# An Antibody Fv and the YhcG N-Terminal Domain-Containing Protein

The target is a YhcG N-terminal domain-containing protein from Neisseriaceae: MGKEMAMMPADYVQWLADIKNRVLTARQRAALAVNAELVSLYWHIGRDILQRQAAQGWGSKVIDRLGRDLREAFPEMKGFSTRNLKYMRAFAEAWTDFEIVQQVAAQLPWFHLCTLIDKMKDTQQTENKR

The starting Fv, with VH and VL each numbered sequentially, is: VH: QVQLQESGPGLVKPSETLSLTCTVSGFISKDSFFHWVRQAPGKGLEWLGVINYDGPTQYNTPFTSRLTISVDTSKNQFSLKLSSVTAADTAVYYCARSENTAYLHWGQGTLVTVSS VL: EIVLTQSPDFQSVTPKEKVTITCRASQSALEYLHWYQQKPDQSPKLLIKHISELHSGIPSRFSGSGSGTDFTLTINSLEAEDAATYYCQQTFIRPRTFGQGTKLEIK

This is the structural model for those sequences.
């Protein structure tokens, strides 16, 4: 009698569906929180790069060195390639108001932001040629 | 100048929904951020949430299940609904407009008392 | 969440004197620290934004300083109209949080 599905099939199915939904919701919330922290960090790195290049004459080779040093310090982290550091700089150049950045970081994964940045560059280049 | 004014009932019964409106004089743009902040009598300031014009909202964690912030752009109005209120929700409620995270413009505030 | 702790909670002060209020953050708020003044039965009013930027129309006797986790509001020559409660606010990490307030009264 203890394993017959007729004894608890509806209650178990609904309970399992609730558990699955709670697991998925918790995973998504955790991923969004991590993304928000990374997007905020990346924006501040980009802003610092912009400011130092403008005020102190840092050259483009500094981004390559920074990427290398960050990968050595944090070998398990992905995201410190030269290309990604240039995206961080472009992100800070495109959005200068941290309040907008906080809203975007709560909503969009970093790869979507990189796609938006690429589209903005294409639009600006087209308008500038005219 | 930008001016903000809160309006709504001053008395709400326990377990009911607190509903307030912030009316903005002047222009609302997609880059505008509006906040609700409250202050219990004799206490400090507590941030409730934020809305961007036509954008998503964010709420302070204790309120995520009870709080709704919305905008009506045709009326230049922002609304707050807080469900299932208790005496702990008695406070002066402010709306505020921010720029680069600083709150430059505040409404006058409206006292809402939760009492039987 | 970043907890802001102000000191002192209350101070009785003499006009023309220098007043210093501190705000300590439980973790770094970077430069996203603002100061507000609230007089009895009034809304808060922005004094200083981003640690040290004086807001338009605020008298120059108000100044802010600090970095990271330790911040200071200074009133260099107190006037009677400065009797109020002062709040710091951090906006680096959501939820945005305020200090518990510092009440200044005139002796």
């Amino acid at each position: 009698m203890g394993k017959e599905m007729a004894m608890m099939p509806a209650d178990y199915v609904q309970w399992l569906a609730d558990i699955k939904n709670r697991v998925l919701t918790a995973r998504q919330r955790a991923a969004l929180a991590v993304n928000a922290e990374l997007v905020s960090l990346y924006w501040h790195i980009g802003r610092d790069i912009l400011q130092r290049q403008a005020a102190q004459g840092w050259g483009s080779k500094v981004i390559d060195r920074l990427g290398r040093d960050l990968r050595e310090a944090f070998p398990e982290m992905k995201g410190f390639s030269t290309r990604n550091l240039k995206y961080m700089r472009a992100f800070a150049e495109a959005w200068t108001d941290f309040e907008i950045v906080q809203q975007v970081a709560a909503q969009l994964p970093w790869f979507h932001l990189c796609t938006l940045i690429d589209k903005m560059k294409d639009t600006q280049q087209t308008e500038n040629k005219r | 100048q930008v001016q903000l004014q809160e309006s709504g009932p001053g008395l709400v019964k326990p377990s009911e929904t607190l509903s307030l409106t912030c009316t903005v004089s002047g222009f609302i743009s997609k880059d505008s951020f509006f906040h609700w902040v409250r202050q219990a009598p004799g206490k400090g300031l507590e941030w409730l949430g934020v809305i961007n014009y036509d954008g998503p909202t964010q709420y302070n964690t204790p309120f995520t299940s009870r709080l709704t912030i919305s905008v009506d752009t045709s009326k230049n109005q922002f609304s707050l609904k807080l469900s299932s209120v208790t005496a702990a929700d008695t406070a002066v409620y402010y709306c505020a407009r921010s720029e680069n995270t600083a709150y430059l413009h505040w409404g006058q505030g409206t006292l809402v008392t939760v009492s039987s | 969440e970043i907890v802001l702790t102000q000191s002192p909670d209350f101070q009785s002060v003499t006009p023309k004197e220098k007043v210093t209020i501190t705000c300590r953050a439980s973790q770094s708020a970077l430069e996203y620290l603002h100061w507000y003044q609230q007089k009895p039965d009034q809304s808060p009013k922005l004094l200083i934004k981003h640690i040290s930027e004086l807001h338009s129309g605020i008298p120059s006797r108000f100044s802010g300083s600090g970095s990271g986790t330790d911040f200071t509001l200074t009133i260099n020559s107190l006037e009677a109209e400065d009797a109020a409660t002062y709040y710091c606010q951090q906006t680096f990490i959501r939820p945005r949080t305020f200090g518990q307030g510092t009440k200044l009264e005139i002796k």

All structures and effects on binding described here are computed estimates, untested by experiment.

## CDR-H2 and the surrounding loops

The first step, VH P56F, greatly decreases the binder's predicted affinity. VH Pro56 rests against target Gln107 and hydrogen-bonds through its backbone to target Gln103. The variant cannot be placed reliably, so the cause is unclear, and the starting Fv remains the working design.

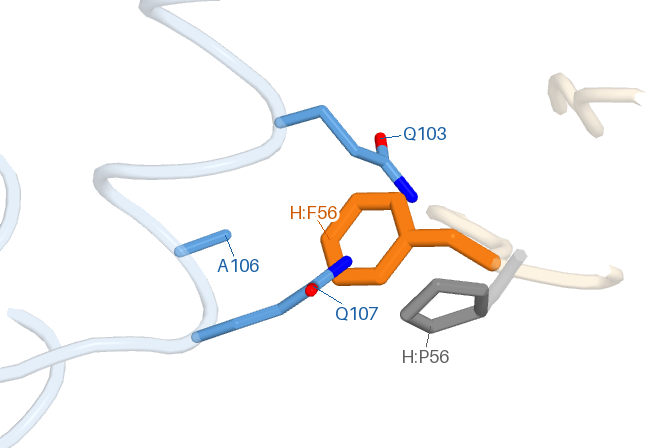
VH P56F overlaid on the earlier pose, with the old side chain in gray, the new one in orange and target Gln103, Ala106 and Gln107 in blue. Dashes in these pictures mark polar contacts in a single prediction; a bond that most other predictions lack is treated as absent in the text.

With VH P56Y, VH N100K and VL E31D, the modeled complex seems more loosely bound. Besides replacing the proline, this step alters VH Asn100, which hydrogen-bonds to the backbone of target Phe98, and shortens VL Glu31, the salt-bridge partner of target Arg47. No dependable pose emerges to show which change matters.

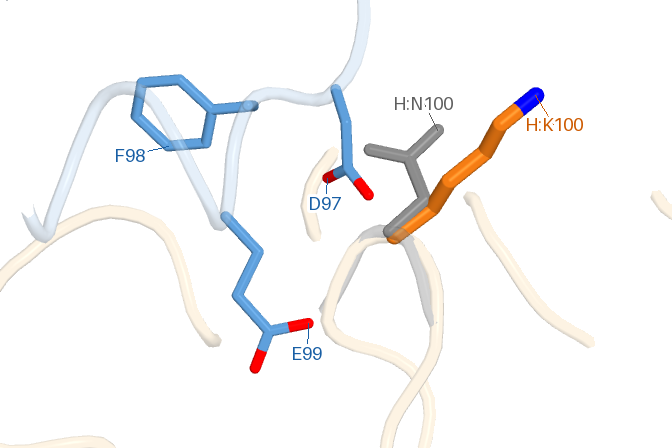
VH N100K overlaid on the earlier pose, beside target Asp97, Phe98 and Glu99.

## CDR-L3 and CDR-H2 at target Gln102 and Gln103

Carrying VH Q58E, VL F92Y and VL R96Y, the binder is predicted to bind better and becomes the working design. VH residue 58 stays peripheral. VL Tyr92 keeps the phenylalanine's packing against target His44 and Phe98 and its backbone hydrogen bond to target Gln102. VL Tyr96 gives up the arginine's salt bridge to target Glu99, but still hydrogen-bonds to Gln102 and now packs against it. The gain cannot be assigned to one mutation.

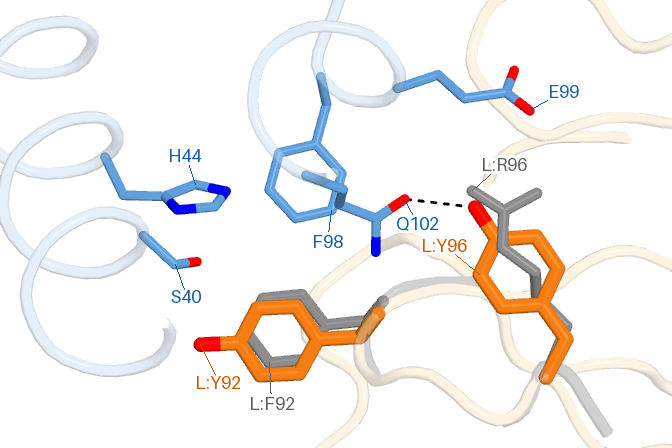
VL F92Y and R96Y, with target His44, Phe98, Glu99 and Gln102.

Predicted affinity for the variant with VH P56F, VL R94Y and VL Y96R goes up, and all three mutations are carried forward. VL Arg96 restores the salt bridge to target Glu99, and VL Tyr94 lies against target Gln102, which the arginine it replaces only grazes. VH Phe56, like the proline, packs against target Gln103, while VH Asn52 and Asp54 gain hydrogen bonds to that glutamine. Since P56F alone fares badly in the starting Fv, its effect may depend on the accompanying residues.

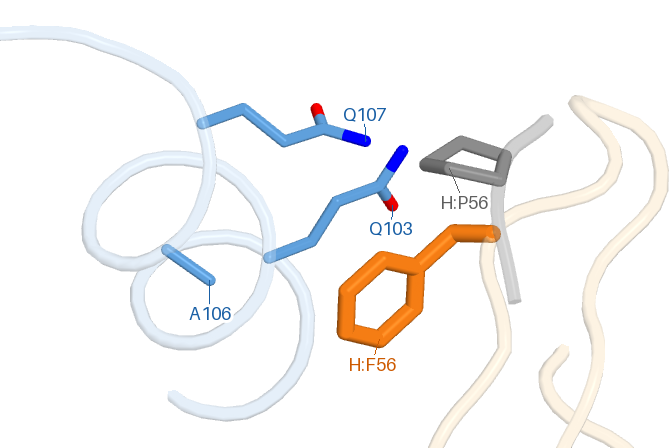
VH P56F, with target Gln103, Ala106 and Gln107.

The reversion VL Y92F sharply decreases the binder's computed affinity. VL Tyr92 contacts target Phe98 and bonds through its backbone to target Gln102. Phenylalanine could in principle do both, yet the variant has no reliable pose. The hydroxyl appears to matter, although the contacts do not reveal why.

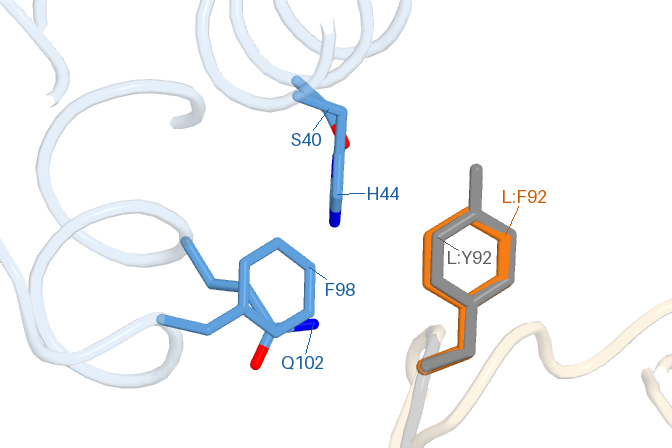
VL Y92F overlaid on the earlier pose, near target Ser40, His44, Phe98 and Gln102.

With VH N52Y, the modeled complex seems less tightly bound. The asparagine's hydrogen bond to target Gln103 gives way to simple packing, and VH Asp31 loses contact with target Ile100. A compact polar group probably suits the glutamine better from this position.

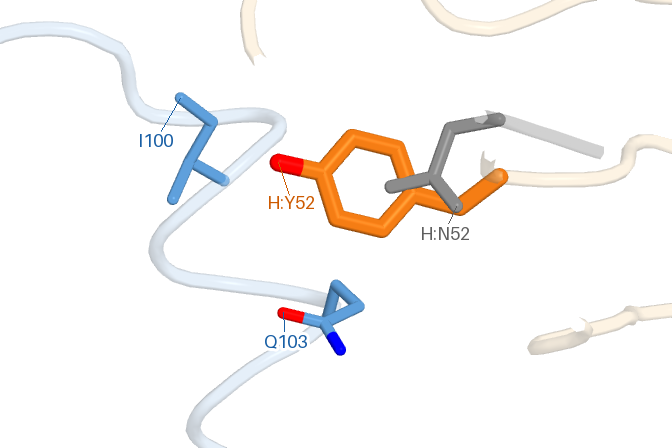
VH N52Y, with target Ile100 and Gln103.

## CDR-H3 and CDR-H1 around target Glu99

Carrying VH E58L, N100E and T101F, the binder is predicted to be severely impaired relative to the working design. VH Asn100 and Thr101 form hydrogen bonds along target Asp97 to Glu99, whereas VH Glu58 only brushes target Ala106. The variant's placement is uncertain, but a new carboxylate near two target acids could be repelled, and a phenyl ring could crowd the loop.

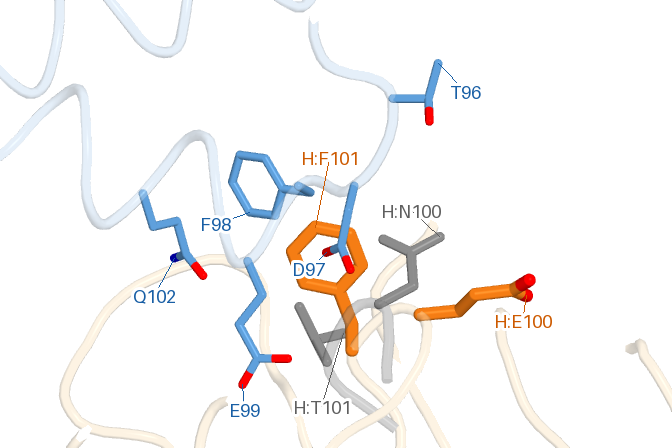
VH T101F and N100E overlaid on the earlier pose, beside target Asp97, Phe98 and Glu99.

Predicted affinity for the VH F33V variant goes down. The ring spans target Glu99 and Ile100, while valine reaches only Glu99. VH Asp31 also leaves Ile100, and VH Asp54 and VL Tyr94 lose contacts. Added packing by VH Asn52 and Phe56 apparently cannot make up for these losses.

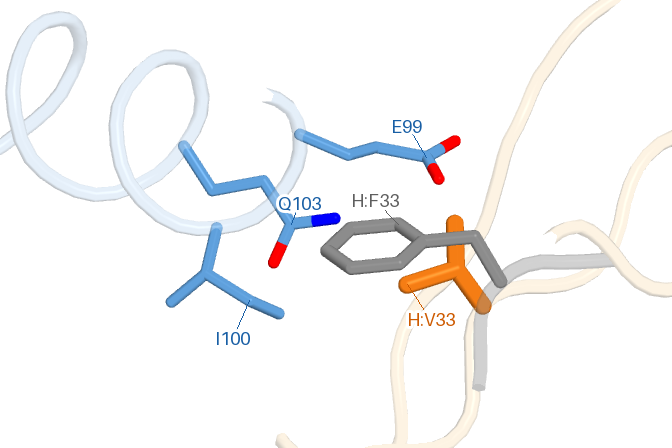
VH F33V, with target Glu99, Ile100 and Gln103.

## The light-chain loops around target Phe98

Together, VH E58Y, VL T91I and VL Y94N greatly decrease the binder's expected affinity. VH Tyr58 and VL Ile91 turn glancing contacts into packing against target Ala106 and Phe98, respectively, but VL Asn94 loses the tyrosine's hold on target Gln102. Hydrogen bonds from VH Asp54 to target Gln103 and from VH Asn100 to target Phe98 also disappear. The scattered losses seem to outweigh the local gains.

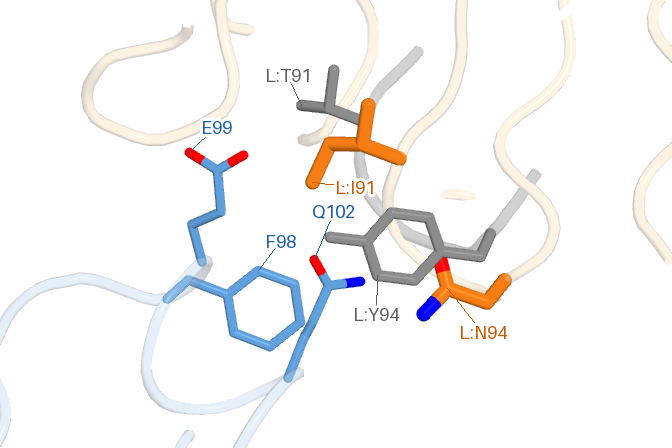
VL T91I and Y94N, with target Phe98, Glu99 and Gln102.

With VH F56Y, VL E31D and VL Y32E, the computed complex seems more loosely bound. VH Tyr56 still meets target Gln103, and VL Asp31 preserves the salt bridge to target Arg47. VL Glu32 stays against target Phe98 but lacks the tyrosine's hydrogen bonds to target His44 and Arg47 and its packing on the histidine. That loss is a plausible cause, though this step does not isolate it.

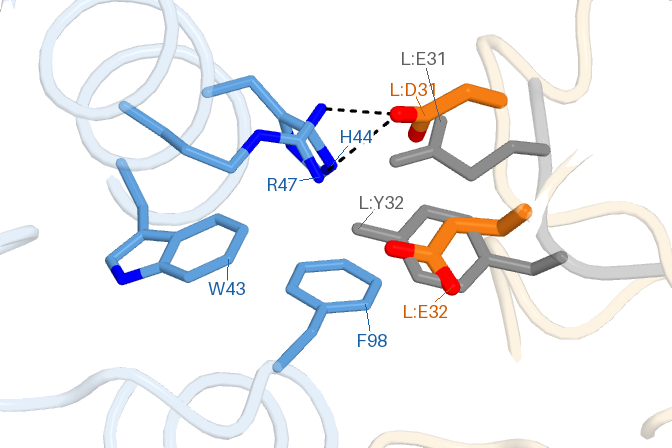
VL Y32E and E31D, with target Trp43, His44, Arg47 and Phe98.

Carrying VH E58A, VH N100Y and VL Y92F, the binder is predicted to bind far more weakly than the working design. The pose moves, VH Tyr100 keeps none of the asparagine's hydrogen bonds, and neither VH Ala58 nor VL Phe92 makes a lasting contact. Y92F is already costly alone, so the share of the other mutations is unknown.

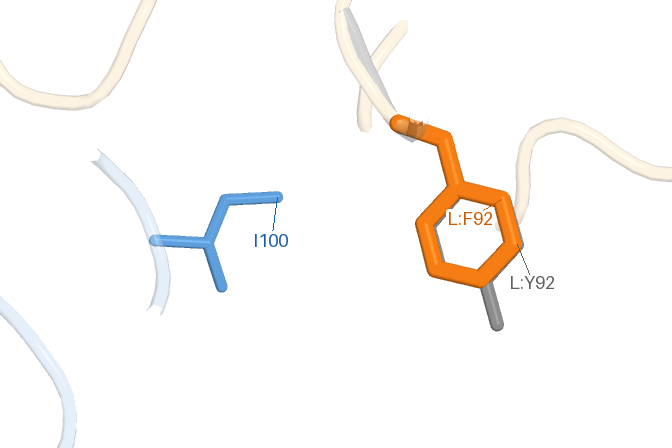
VL Y92F and target Ile100, with the previous binder overlaid on the new pose.

## The heavy-chain loops from target Asp97 to Ala106

Predicted affinity for the variant with VH D31I, E99D and T101S falls steeply. In the working design, VH Asp31 touches target Ile100, VH Glu99 hardly reaches the target, and VH Thr101 packs against target Glu99 and bonds to it through the backbone. Even conservative substitutions might unsettle CDR-H3, but without a trustworthy pose the cause stays open.

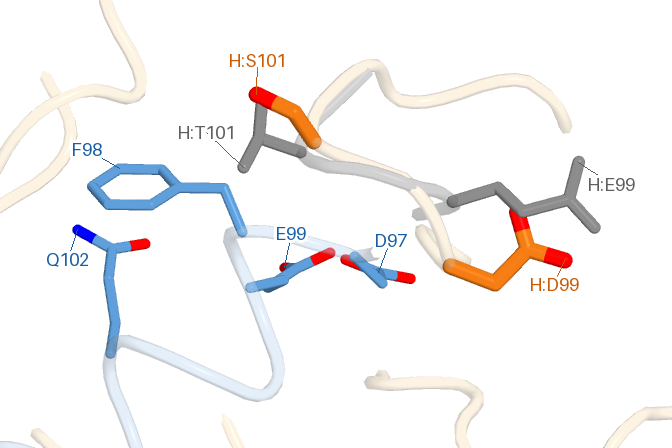
VH T101S and E99D overlaid on the earlier pose, near target Asp97, Phe98 and Glu99.

The VH H35N mutation increases the binder's predicted affinity and joins the working design. The histidine's hydrogen bond to target Glu99 is lost, and asparagine makes no consistent target contact. However, VH Asn100 gains a backbone hydrogen bond to that glutamate, and VH Phe56 reaches target Ala106. The smaller residue may act indirectly, letting nearby loops settle against the target.

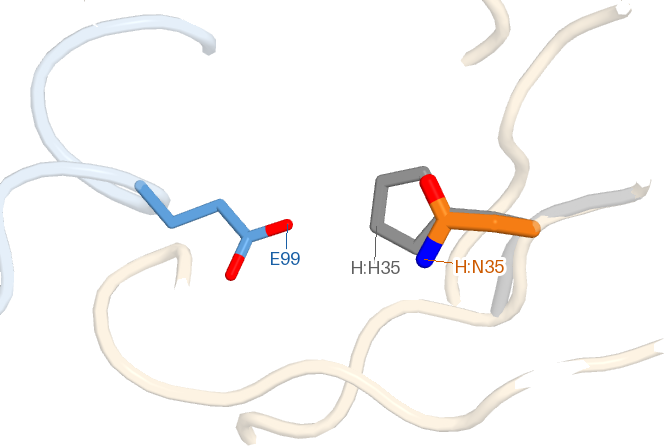
VH H35N, with target Glu99.

With VH F56T, the modeled complex seems much more loosely bound. Threonine retains contact with target Gln103 but not Ala106. The binder shifts, separating VH Asp54 from its hydrogen bond to Gln103 and VH Asn100 from target Asp97. In this background, the ring may help hold the binder's orientation.

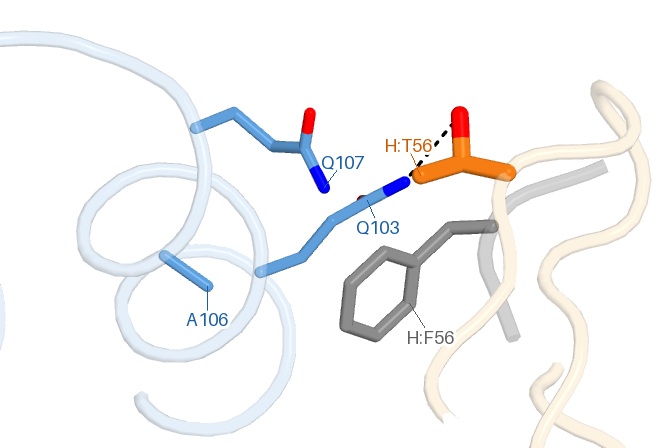
VH F56T, with target Gln103, Ala106 and Gln107.

## The whole interface

The best design carries VH H35N, P56F and Q58E with VL F92Y and R94Y. Its interface is modeled with confidence, and it is predicted to bind far better than the start.

Its sequence is: VH: QVQLQESGPGLVKPSETLSLTCTVSGFISKDSFFNWVRQAPGKGLEWLGVINYDGFTEYNTPFTSRLTISVDTSKNQFSLKLSSVTAADTAVYYCARSENTAYLHWGQGTLVTVSS VL: EIVLTQSPDFQSVTPKEKVTITCRASQSALEYLHWYQQKPDQSPKLLIKHISELHSGIPSRFSGSGSGTDFTLTINSLEAEDAATYYCQQTYIYPRTFGQGTKLEIK

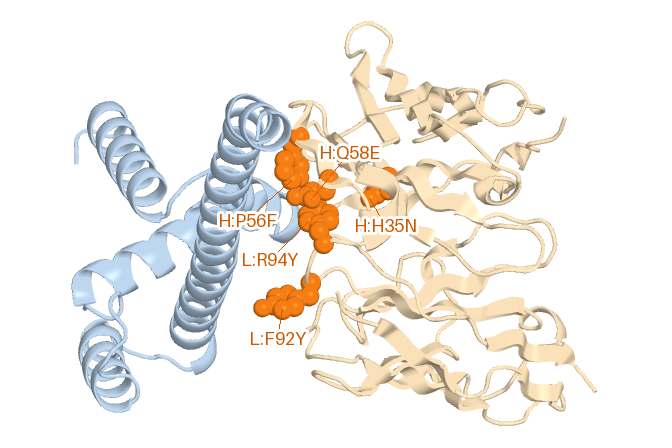
The whole final complex, with the target in pale blue, the binder in pale orange and side chains that differ from the start as orange spheres.

The predictions favor a binder that surrounds the target helix from Phe98 to Ala106 with aromatic packing and well-placed polar groups. Target Glu99 takes a salt bridge from VL Arg96 and hydrogen bonds from VH Ser98, Asn100 and Thr101, while target Gln103 suits the short polar side chains of VH Asn52 and Asp54. Rings supply much of the packing: VH Phe33 on target Ile100, VL Tyr92 on target Phe98, VL Tyr94 on target Gln102 and, in this background, VH Phe56 on target Gln103 and Ala106. On the neighboring helix, target His44 and Arg47 pair with VL Tyr32, and Arg47 also with an acid at VL position 31.

The predictions also prefer asparagine to histidine at VH position 35. They disfavor removing the VL Tyr92 hydroxyl, shrinking VH Phe33 or Phe56, and placing a bulky ring at VH position 52. Changes to VH Asn100, VH Thr101 or VL Tyr32 also look risky, though that evidence comes only from combined mutations.